# An antibody Fv against Brassica BnaC03g49230D

Target, the Brassica protein BnaC03g49230D or a domain of it (residues unprefixed): MGANINWKKHVWNLDCAPKVKHFSWKVLKRALPVGERLVERHINADPKCKRCGENESITHLLFHCQFAQKVWLLAPFVTDVDFRGIIDLLASWPSLCSQKCSPPTGISSGALFPWILWVLWKARNKFVFEGFSATPEDTLSSAIGLAREWSTSSKPDQMQLGAKMLMLQD

Starting Fv (heavy chain H: and light chain L:, each numbered sequentially): VH: QVQLQQSGAELVKPGASVKISCKASGVDFTKNDMNWVKQRPGKGLEWIGQIDPERGYTNYNGKFKGKATLTADKSSSTAYMQLSSLSSEDSAVYFCAREPDKDFLFALAYWGQGTSVTVSS VL: DIQMTQTTSSLSASLGDRVTISCRASQDIDSDLNWYQQKPDGTVKLLIYYASTLQSGVPSRFSGSGSGTDYSLTISNLEQEDIATYFCQQDEDYPLTFGGGTKLEIK

In silico complex, binder last:
Amino acid sequence: MGANINWKKHVWNLDCAPKVKHFSWKVLKRALPVGERLVERHINADPKCKRCGENESITHLLFHCQFAQKVWLLAPFVTDVDFRGIIDLLASWPSLCSQKCSPPTGISSGALFPWILWVLWKARNKFVFEGFSATPEDTLSSAIGLAREWSTSSKPDQMQLGAKMLMLQD
Amino acid sequence: QVQLQQSGAELVKPGASVKISCKASGVDFTKNDMNWVKQRPGKGLEWIGQIDPERGYTNYNGKFKGKATLTADKSSSTAYMQLSSLSSEDSAVYFCAREPDKDFLFALAYWGQGTSVTVSS
Amino acid sequence: DIQMTQTTSSLSASLGDRVTISCRASQDIDSDLNWYQQKPDGTVKLLIYYASTLQSGVPSRFSGSGSGTDYSLTISNLEQEDIATYFCQQDEDYPLTFGGGTKLEIK
């Protein structure tokens, strides 16, 4: 019934760079249920999203903000997925991992969405801290480019990447 | 107010092991990772690794794999680091440190007071 | 691994001075750069994150700047309590890495 995250399958075995896997790990952990009273007693006011003025949670940043919604809407997935309706990120994560990309992107199932999360985070930081306004189209193009570059360079690297996740990071 | 309280100084012999504790208060212990950092006398800081206290998953700096073992006890809100096969190079101050529970801040906002470990013959 | 370099290991200044501490990354870290202060008693606190954002409770005389591979911490109007060692640290990629530190002393 509950969609428990299989961290190895759903995070550490994602077809993306190690830094994007670690980012995905932090996103999921930040989206997990917490002891509400302790967290609420440390309330600094939630920061407002600089793009839209809503409270900026990690799920707002990555899915619910209009900027994020436009990026997801443009994304070349075969199945229409309502990313605006993601309320429980843990429950939705396995479905995200199985999303198929439209041919002819050359991107395997589950390989694009972690890069979309990554570029949304980077675009938000550049906007908030550097004043740079990327478009949703350029942001998505960056994710696709990164995913393709990783895919084309990584076939031997997937074995090497697995070694890095289990062994020394030299 | 967030507080990370570490165990006291340790004097240990070469080849032995030591276990350092870090008790968290003022936060939901399981919400975020606990990090560990080494500082040798007169040297900079080295990140050892981190542990997810809820699930026990760890991510180690490769330099410390086999040297450090990170564990956590949810019921006492305490993280532990065990250092094995101690040598003089392990003499250092060891800090626990933690990211805040805010969704976007990944910097180490909270630090323990440090635990001095001295390895001597 | 991303190497973080603080070429100045020790810096002397007078009270009231403006002091700048430099930090360089071995590759572009996209402003994922934090600054920490370690007081002489060994206590460590976060000063600045994401290159230029001041942590809550940190005096406004501290500021951070930079992008790409080159970053700096500036202390305006130096005060006695600012005597400490300052470390930069990147959180763009694992392992997390720190600069070697810059010890600030009074002339």
């Amino acid at each position: 019934m509950g969609a428990n995250i299989n961290w190895k399958k759903h995070v550490w075995n994602l077809d993306c760079a190690p830094k994007v896997k670690h980012f995905s790990w932090k996103v999921l952990k930040r989206a997990l249920p917490v002891g509400e009273r302790l967290v609420e007693r440390h309330i600094n006011a939630d920061p407002k999203c600089k793009r839209c003025g809503e409270n900026e949670s990690i799920t707002h940043l990555l899915f619910h903000c209009q900027f994020a919604q436009k990026v997801w809407l443009l994304a070349p997935f075969v199945t229409d997925v309502d990313f605006r309706g993601i309320i429980d990120l843990l429950a939705s994560w396995p479905s995200l991992c199985s999303q198929k990309c439209s041919p002819p992107t050359g991107i395997s199932s589950g390989a694009l969405f972690p890069w979309i999360l990554w570029v949304l985070w980077k675009a938000r930081n550049k906007f908030v801290f550097e004043g740079f306004s990327a478009t949703p189209e350029d942001t998505l193009s960056s994710a696709i480019g990164l995913a393709r570059e990783w895919s084309t360079s990584s076939k031997p690297d997937q074995m090497q990447l697995g070694a890095k996740m289990l062994m020394l990071q030299d | 107010q967030v507080q990370l309280q570490q165990s006291g100084a340790e004097l240990v012999k070469p080849g032995a092991s030591v276990k350092i504790s870090c008790k968290a208060s003022g936060v939901d212990f399981t919400k975020n990772d606990m990090n560990w950092v080494k500082q040798r006398p007169g040297k900079g800081l080295e990140w050892i690794g981190q542990i997810d206290p809820e699930r026990g998953y760890t991510n180690y700096n490769g330099k410390f794999k086999g040297k450090a073992t990170l564990t956590a006890d949810k019921s006492s809100s305490t993280a532990y680091m065990q250092l094995s096969s101690l040598s003089s190079e392990d003499s250092a101050v060891y800090f626990c440190a933690r990211e805040p529970d805010k969704d976007f801040l990944f910097a180490l906002a909270y630090w323990g007071q440090g635990t001095s470990v001295t390895v001597s013959s | 691994d991303i190497q973080m370099t603080q070429t100045t290991s020790s810096l002397s200044a007078s009270l009231g001075d403006r002091v700048t501490i430099s930090c360089r990354a071995s590759q572009d870290i996209d402003s994922d750069l934090n600054w920490y202060q370690q007081k002489p008693d060994g206590t460590v606190k976060l000063l600045i994150y994401y290159a230029s954002t001041l942590q809550s409770g940190v005096p406004s005389r501290f500021s951070g700047s930079g992008s790409g591979t080159d970053y700096s911490l500036t202390i305006s109007n130096l005060e006695q309590e600012d005597i400490a060692t300052y470390f930069c640290q990147q959180d763009e990629d694992y392992p997390l890495t720190f600069g070697g530190g810059t010890k600030l002393e009074i002339k």

All structures and binding effects here are model predictions, and experiments might show otherwise.

## The heavy-chain loops and neighbouring CDR-L3

The first variant has arginine in place of H:Lys31, serine in place of H:Asp103, leucine in place of H:Phe104 and phenylalanine in place of H:Leu105. The modelled interaction gets stronger, and this becomes the baseline. The binder shifts on the target. In CDR-H1, where lysine only grazed Lys29, arginine hydrogen-bonds to the backbone of Arg30 and Leu32. In CDR-H3, H:Ser103 gains a backbone hydrogen bond to Arg30. H:Leu104 keeps Ile58, trades Leu61 for Glu56 and Arg124, and bonds to Trp121 through its backbone, while position 105 still only brushes Arg30. The added hydrogen bonds may help, but no single replacement can be credited.

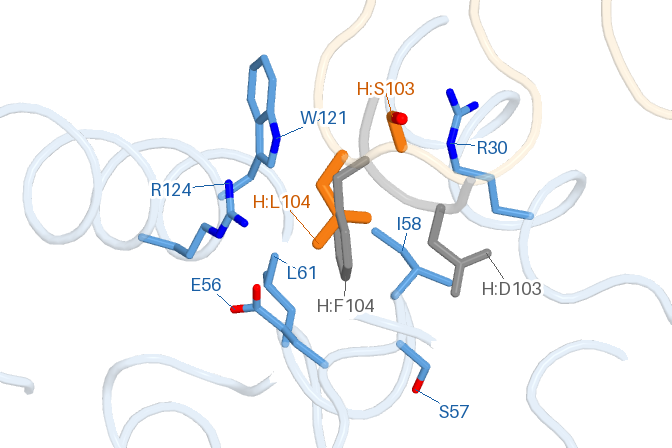
Leucine in place of H:Phe104 and serine in place of H:Asp103 near Arg30, Ile58 and Trp121, with old side chains gray, new ones orange and target residues blue. Each close-up shows one of several predicted models, with close polar atoms joined by dashes; the text counts only contacts that most of the models share.

Glycine in place of L:Tyr94, in CDR-L3, is predicted to weaken binding. The tyrosine lay against His22 and hydrogen-bonded to Lys26, whereas glycine makes no lasting contact. A new salt bridge from L:Asp91 to Lys26 apparently cannot make up for the missing side chain.

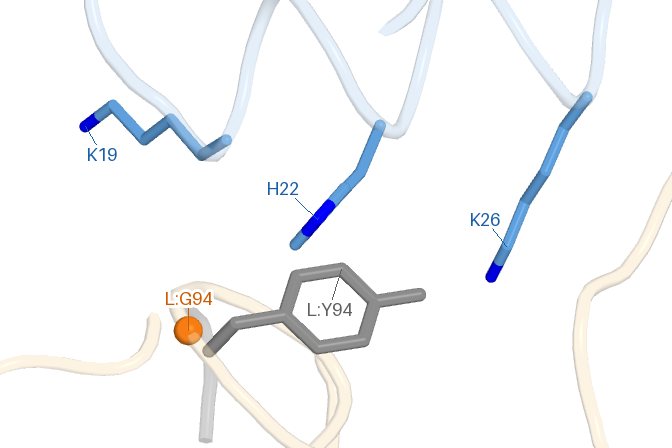
Glycine in place of L:Tyr94, beside Lys19, His22 and Lys26.

With phenylalanine in place of H:Tyr57 and aspartate in place of H:Lys102, the design comes out ahead in the prediction and is carried forward. The pose changes, and the CDR-H2 ring moves from Trp7 and Trp25 to Lys8 and Trp12. Position 102 exchanges a salt bridge with Asp46 for a backbone hydrogen bond to Arg30. H:Leu104 now also reaches Phe23 and Lys26. An acid plausibly suits this basic surface, though the two replacements are not tested apart.

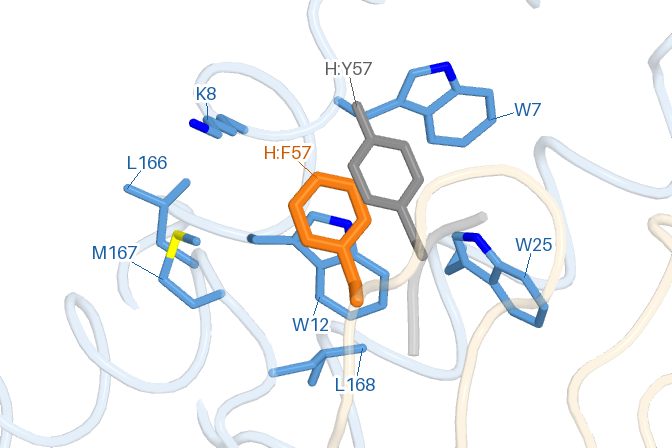
Phenylalanine in place of H:Tyr57, with Trp7, Lys8, Trp12 and Trp25.

Next come glutamate in place of H:Arg31, aspartate in place of H:Ser103, glutamine in place of H:Leu104 and arginine in place of L:Glu92. By the model, this variant is far less likely to bind. Both new acids pair with Arg30 in an altered pose, but the arginine's bonds to the target backbone disappear. Leucine had nestled among Phe23, Lys26, Val27, Arg30, Ile58 and Trp121; polar glutamine leaves this largely hydrophobic pocket for Pro47 and Arg124. L:Arg92 rests on Trp118 and puts positive charge beside Lys122, the glutamate's former partner. Lost packing and repulsion probably outweigh the new salt bridges.

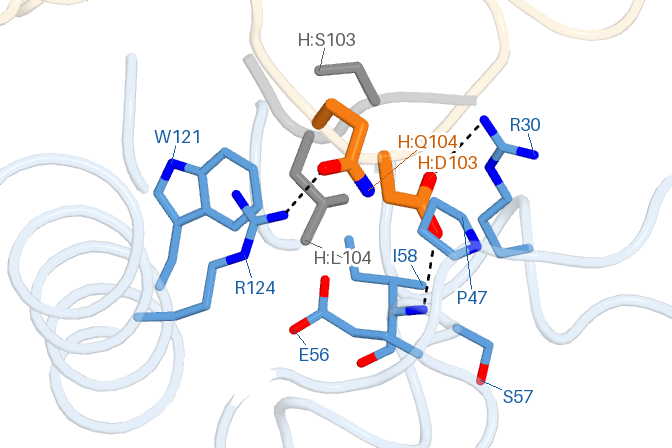
Glutamine in place of H:Leu104 and aspartate in place of H:Ser103 near Arg30, Pro47 and Arg124, with the old binder overlaid on the new pose.

Aspartate in place of H:Gly26, alanine in place of H:Thr30, tyrosine in place of H:Phe105 and phenylalanine in place of L:Tyr94 together leave the design far behind in the prediction. Position 26 stays out of contact, and position 30 loses its backbone bond to Lys29. In the baseline, H:Phe105 has settled against Trp121, Asn125 and Phe129, but tyrosine merely skims Arg30 as the binder moves. L:Phe94 keeps Lys19 and His22 while losing Pro18. Even conservative aromatic exchanges may disturb a close fit.

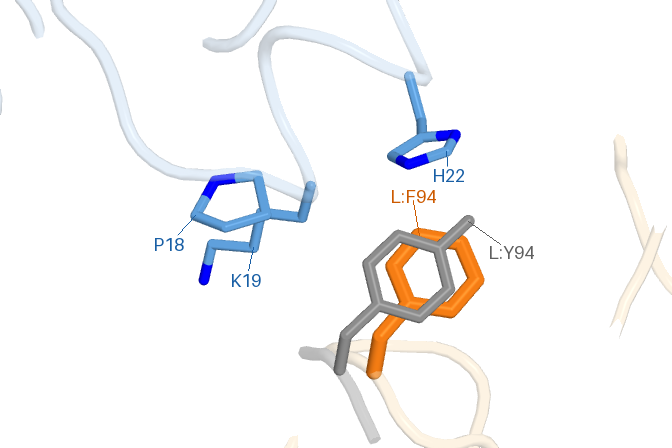
Phenylalanine in place of L:Tyr94, beside Pro18, Lys19 and His22.

Another variant combines glutamate in place of H:Arg31 with three returns to the starting residues: tyrosine in place of H:Phe57, phenylalanine in place of H:Leu104 and leucine in place of H:Phe105. The modelled interaction gets much weaker. In the shifted pose, glutamate retains only a bond from its own backbone to Lys29, and tyrosine trades Lys8 for Trp7. H:Phe104 touches Glu56, Ile58 and Trp121 but misses the Phe23 side of the pocket, while H:Leu105 loses touch with the target. The order of these two hydrophobic residues seems to matter.

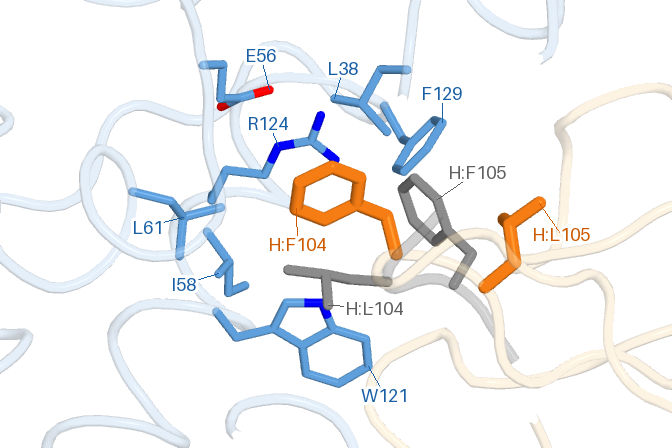
Phenylalanine in place of H:Leu104 and leucine in place of H:Phe105, with Ile58, Trp121 and Phe129.

## CDR-L1, CDR-H2 and the surrounding contacts

Valine in place of H:Asp33, serine in place of L:Asp30, tyrosine in place of L:Ser31 and phenylalanine in place of L:Tyr50 make binding less likely, by the model. Valine keeps Trp25 and adds His22, and L:Tyr31 preserves a hydrogen bond to Glu130. However, L:Ser30 gives up salt bridges to Lys122 and Lys126. L:Phe50 still covers Asn125 and Phe129 but lacks the hydroxyl that bonded to Glu130. These polar losses are a likely cause.

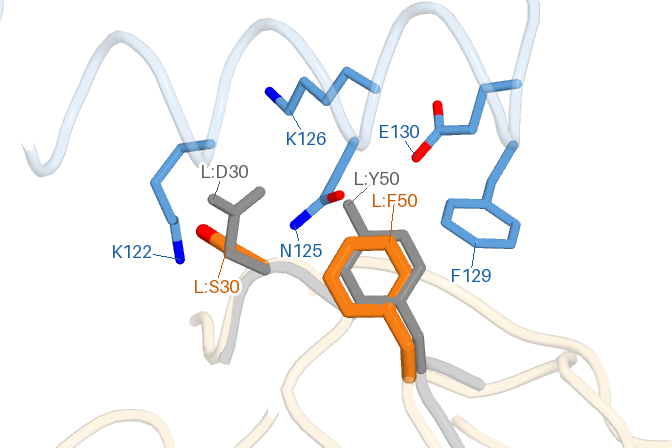
Phenylalanine in place of L:Tyr50 and serine in place of L:Asp30, with Lys122, Lys126, Phe129 and Glu130.

Methionine in place of H:Phe57 and valine in place of H:Leu104 are predicted to weaken binding greatly. The binder moves, and methionine spreads over Trp7, Trp12 and Trp25. Of leucine's partners, valine retains only Trp121, which suggests that it is too short to fill the pocket.

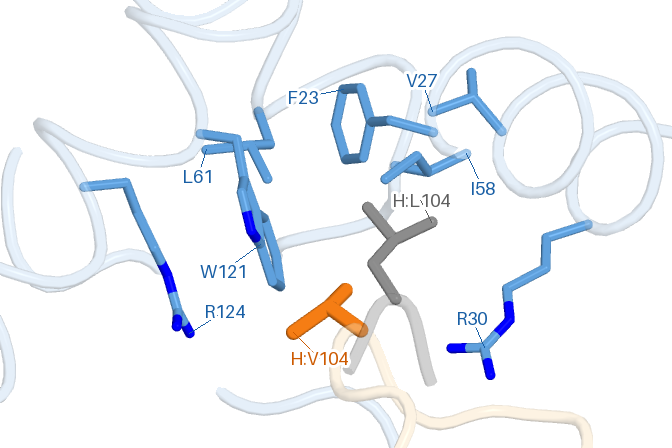
Valine in place of H:Leu104, with Phe23, Val27, Ile58 and Trp121.

The variant with alanine in place of H:Phe57 and serine in place of H:Asn59 comes out behind in the prediction. Alanine touches Trp25 but abandons Lys8 and Trp12. Serine hydrogen-bonds to His22, where asparagine had no stable partner, yet this seems too little to repay the loss of the ring.

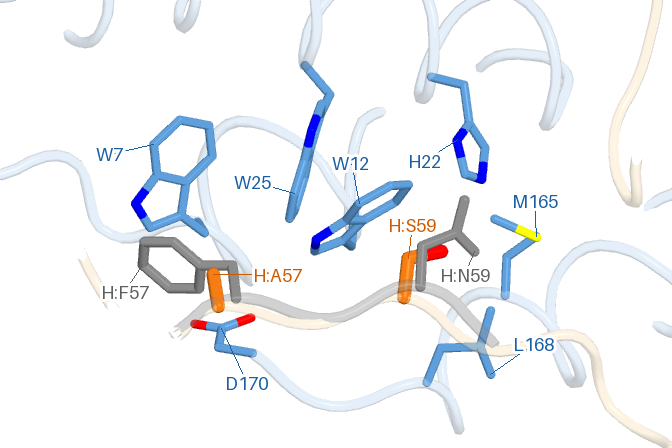
Alanine in place of H:Phe57 and serine in place of H:Asn59 near Trp12, His22 and Trp25, with the old binder overlaid on the new pose.

With serine in place of H:Glu54, leucine in place of L:Asp30, proline in place of L:Asp32 and glycine in place of L:Asp93, the modelled interaction weakens sharply. Every replacement removes an acid. Salt bridges vanish from H:Glu54 to Lys29, from L:Asp30 to Lys122 and Lys126, and from L:Asp32 to Lys122; L:Asp93 had only grazed Lys19. Leucine still leans on Lys122 but cannot balance its charge. The pose shifts and H:Leu104 loses part of its pocket, so the acids may also help to position the binder.

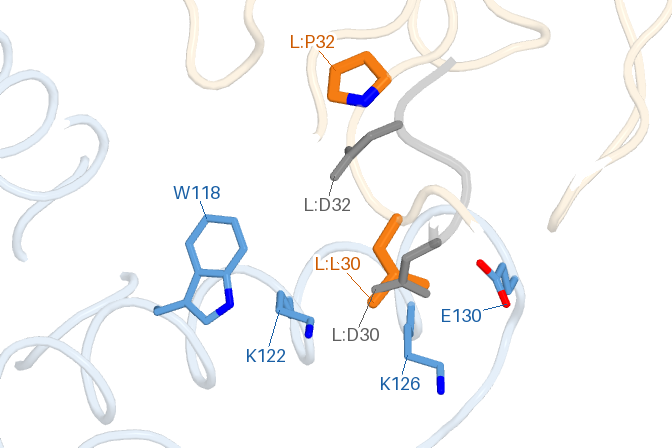
Leucine in place of L:Asp30 and proline in place of L:Asp32, near Lys122 and Lys126.

## CDR-L3 and the heavy-chain contacts

Tyrosine in place of L:Leu96 is predicted to strengthen binding, and this variant becomes the baseline. Leucine had no consistent contact and tyrosine only brushes Lys19, so direct contact hardly explains the gain. Elsewhere, H:Arg31 bonds to the backbone of Pro33, H:Asp33 pairs with Lys26, and H:Asp101 pairs with Arg41. The larger ring may act indirectly by supporting the neighbouring loops.

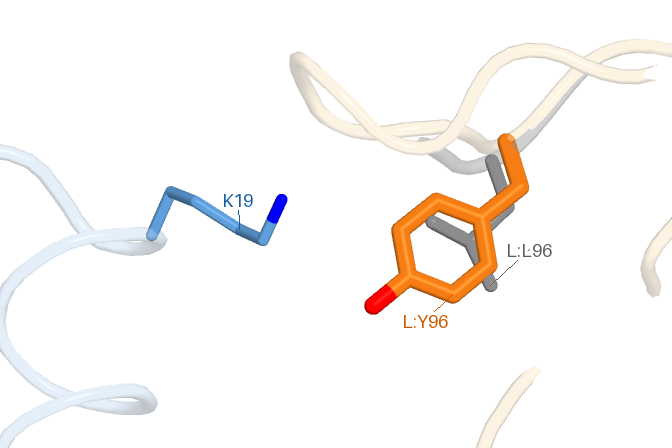
Tyrosine in place of L:Leu96, beside Lys19.

A variant with proline in place of H:Leu104, tyrosine in place of H:Phe105, serine in place of H:Phe106 and leucine in place of L:Tyr96 falls far behind in the prediction. Proline reaches only Trp121 and Arg124, and H:Tyr105 keeps only Trp121. Serine offers a hydrogen bond to Lys26 where phenylalanine lay against Lys19, His22, Phe23 and Lys26. L:Leu96 is again out of contact. The binder shifts and CDR-H1 loses hydrogen bonds, probably because much of the CDR-H3 packing has gone.

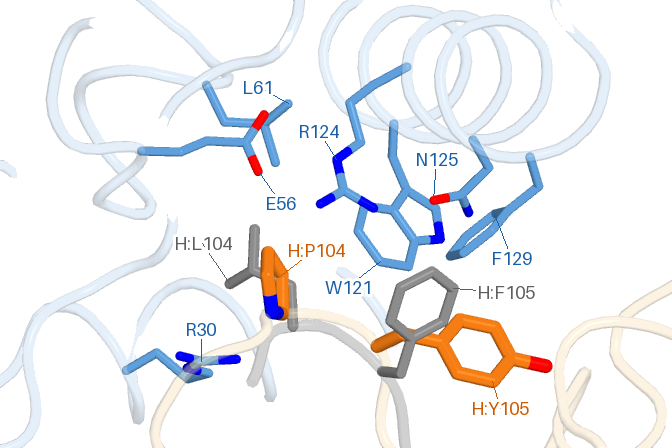
Proline in place of H:Leu104 and tyrosine in place of H:Phe105 near Trp121, Arg124 and Phe129, with the old binder overlaid on the new pose.

Methionine in place of H:Leu104 and glutamate in place of H:Phe106 leave the predicted binding about the same, and the baseline stands. Methionine, flexible and close to leucine in size, meets the same pocket residues. Glutamate gives up Lys19 and Phe23 but hydrogen-bonds to His22 and forms a salt bridge with Lys26, which H:Asp33 releases. Charge pairing may be standing in for aromatic packing.

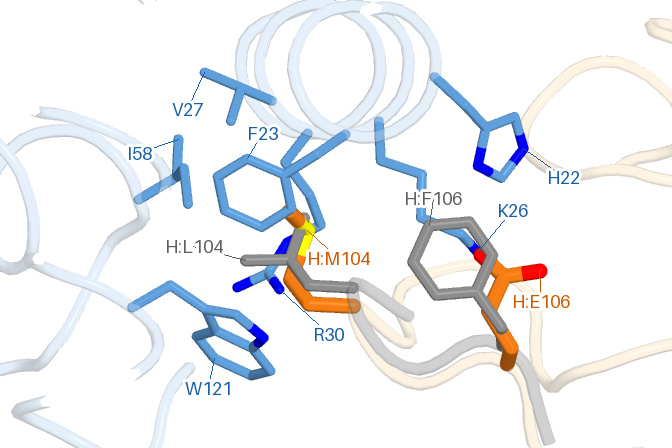
Methionine in place of H:Leu104 and glutamate in place of H:Phe106, with His22, Phe23, Lys26 and Trp121.

Lysine in place of H:Arg31, glycine in place of H:Asp52, asparagine in place of L:Asp91 and alanine in place of L:Tyr96 yield a design much less likely to bind, by the model. Arginine's branched guanidinium group could serve the target backbone at Lys29, Arg30, Leu32 and Pro33; lysine loses those bonds and sits near the like-charged Arg41. Glycine forfeits packing and a hydrogen bond with Trp25. L:Asn91 still bonds to Lys19, but L:Ala96 touches nothing, and the bridge from H:Asp33 to Lys26 disappears. Several of these losses probably contribute.

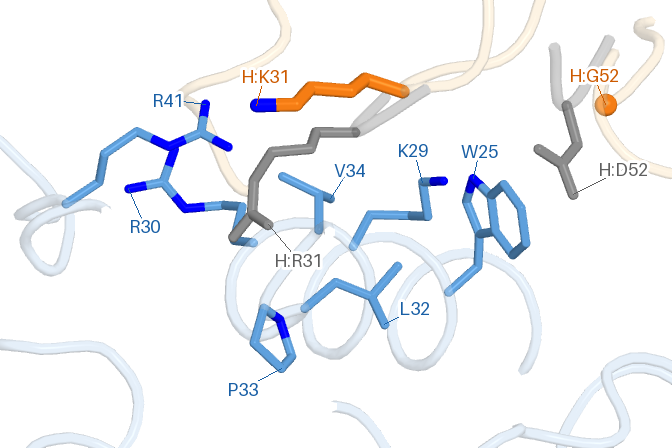
Lysine in place of H:Arg31 and glycine in place of H:Asp52, with Trp25, Lys29, Leu32 and Arg41.

## The interface as a whole

The best design carries H:Arg31, H:Phe57, H:Asp102, H:Ser103, H:Leu104, H:Phe105 and L:Tyr96. It comes out far ahead of the start in the prediction, with a confidently modelled interface.

Its sequence: VH: QVQLQQSGAELVKPGASVKISCKASGVDFTRNDMNWVKQRPGKGLEWIGQIDPERGFTNYNGKFKGKATLTADKSSSTAYMQLSSLSSEDSAVYFCAREPDDSLFFALAYWGQGTSVTVSS VL: DIQMTQTTSSLSASLGDRVTISCRASQDIDSDLNWYQQKPDGTVKLLIYYASTLQSGVPSRFSGSGSGTDYSLTISNLEQEDIATYFCQQDEDYPYTFGGGTKLEIK

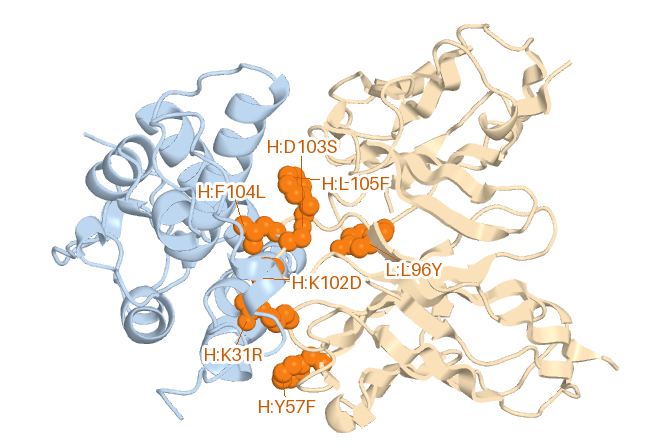
The final complex, with the target pale blue, the binder pale orange and side chains that differ from the start as orange spheres.

The predictions favor a hydrophobic CDR-H3 tip surrounded by acids. Position H:104 wants leucine, or perhaps methionine, in the pocket lined by Phe23, Val27, Ile58 and Trp121. H:105 suits phenylalanine against Trp121 and Phe129, while H:106 takes phenylalanine or, alongside H:Met104, glutamate. Around the tip, the model prefers arginine at H:31 for the target backbone, phenylalanine at H:57 on Trp12, and tyrosines at L:50, L:94 and L:96. Acids at H:33, H:54, L:30, L:32 and L:92 answer Lys26, Lys29, Lys122 and Lys126.

The changes to avoid, on these predictions, are short or polar residues at H:104, removal of the L:94 side chain, loss of the acids facing the lysines, and positive charge beside Lys122. Only the replacements at L:94 and L:96 were tested alone, so the other preferences are inferred from combinations.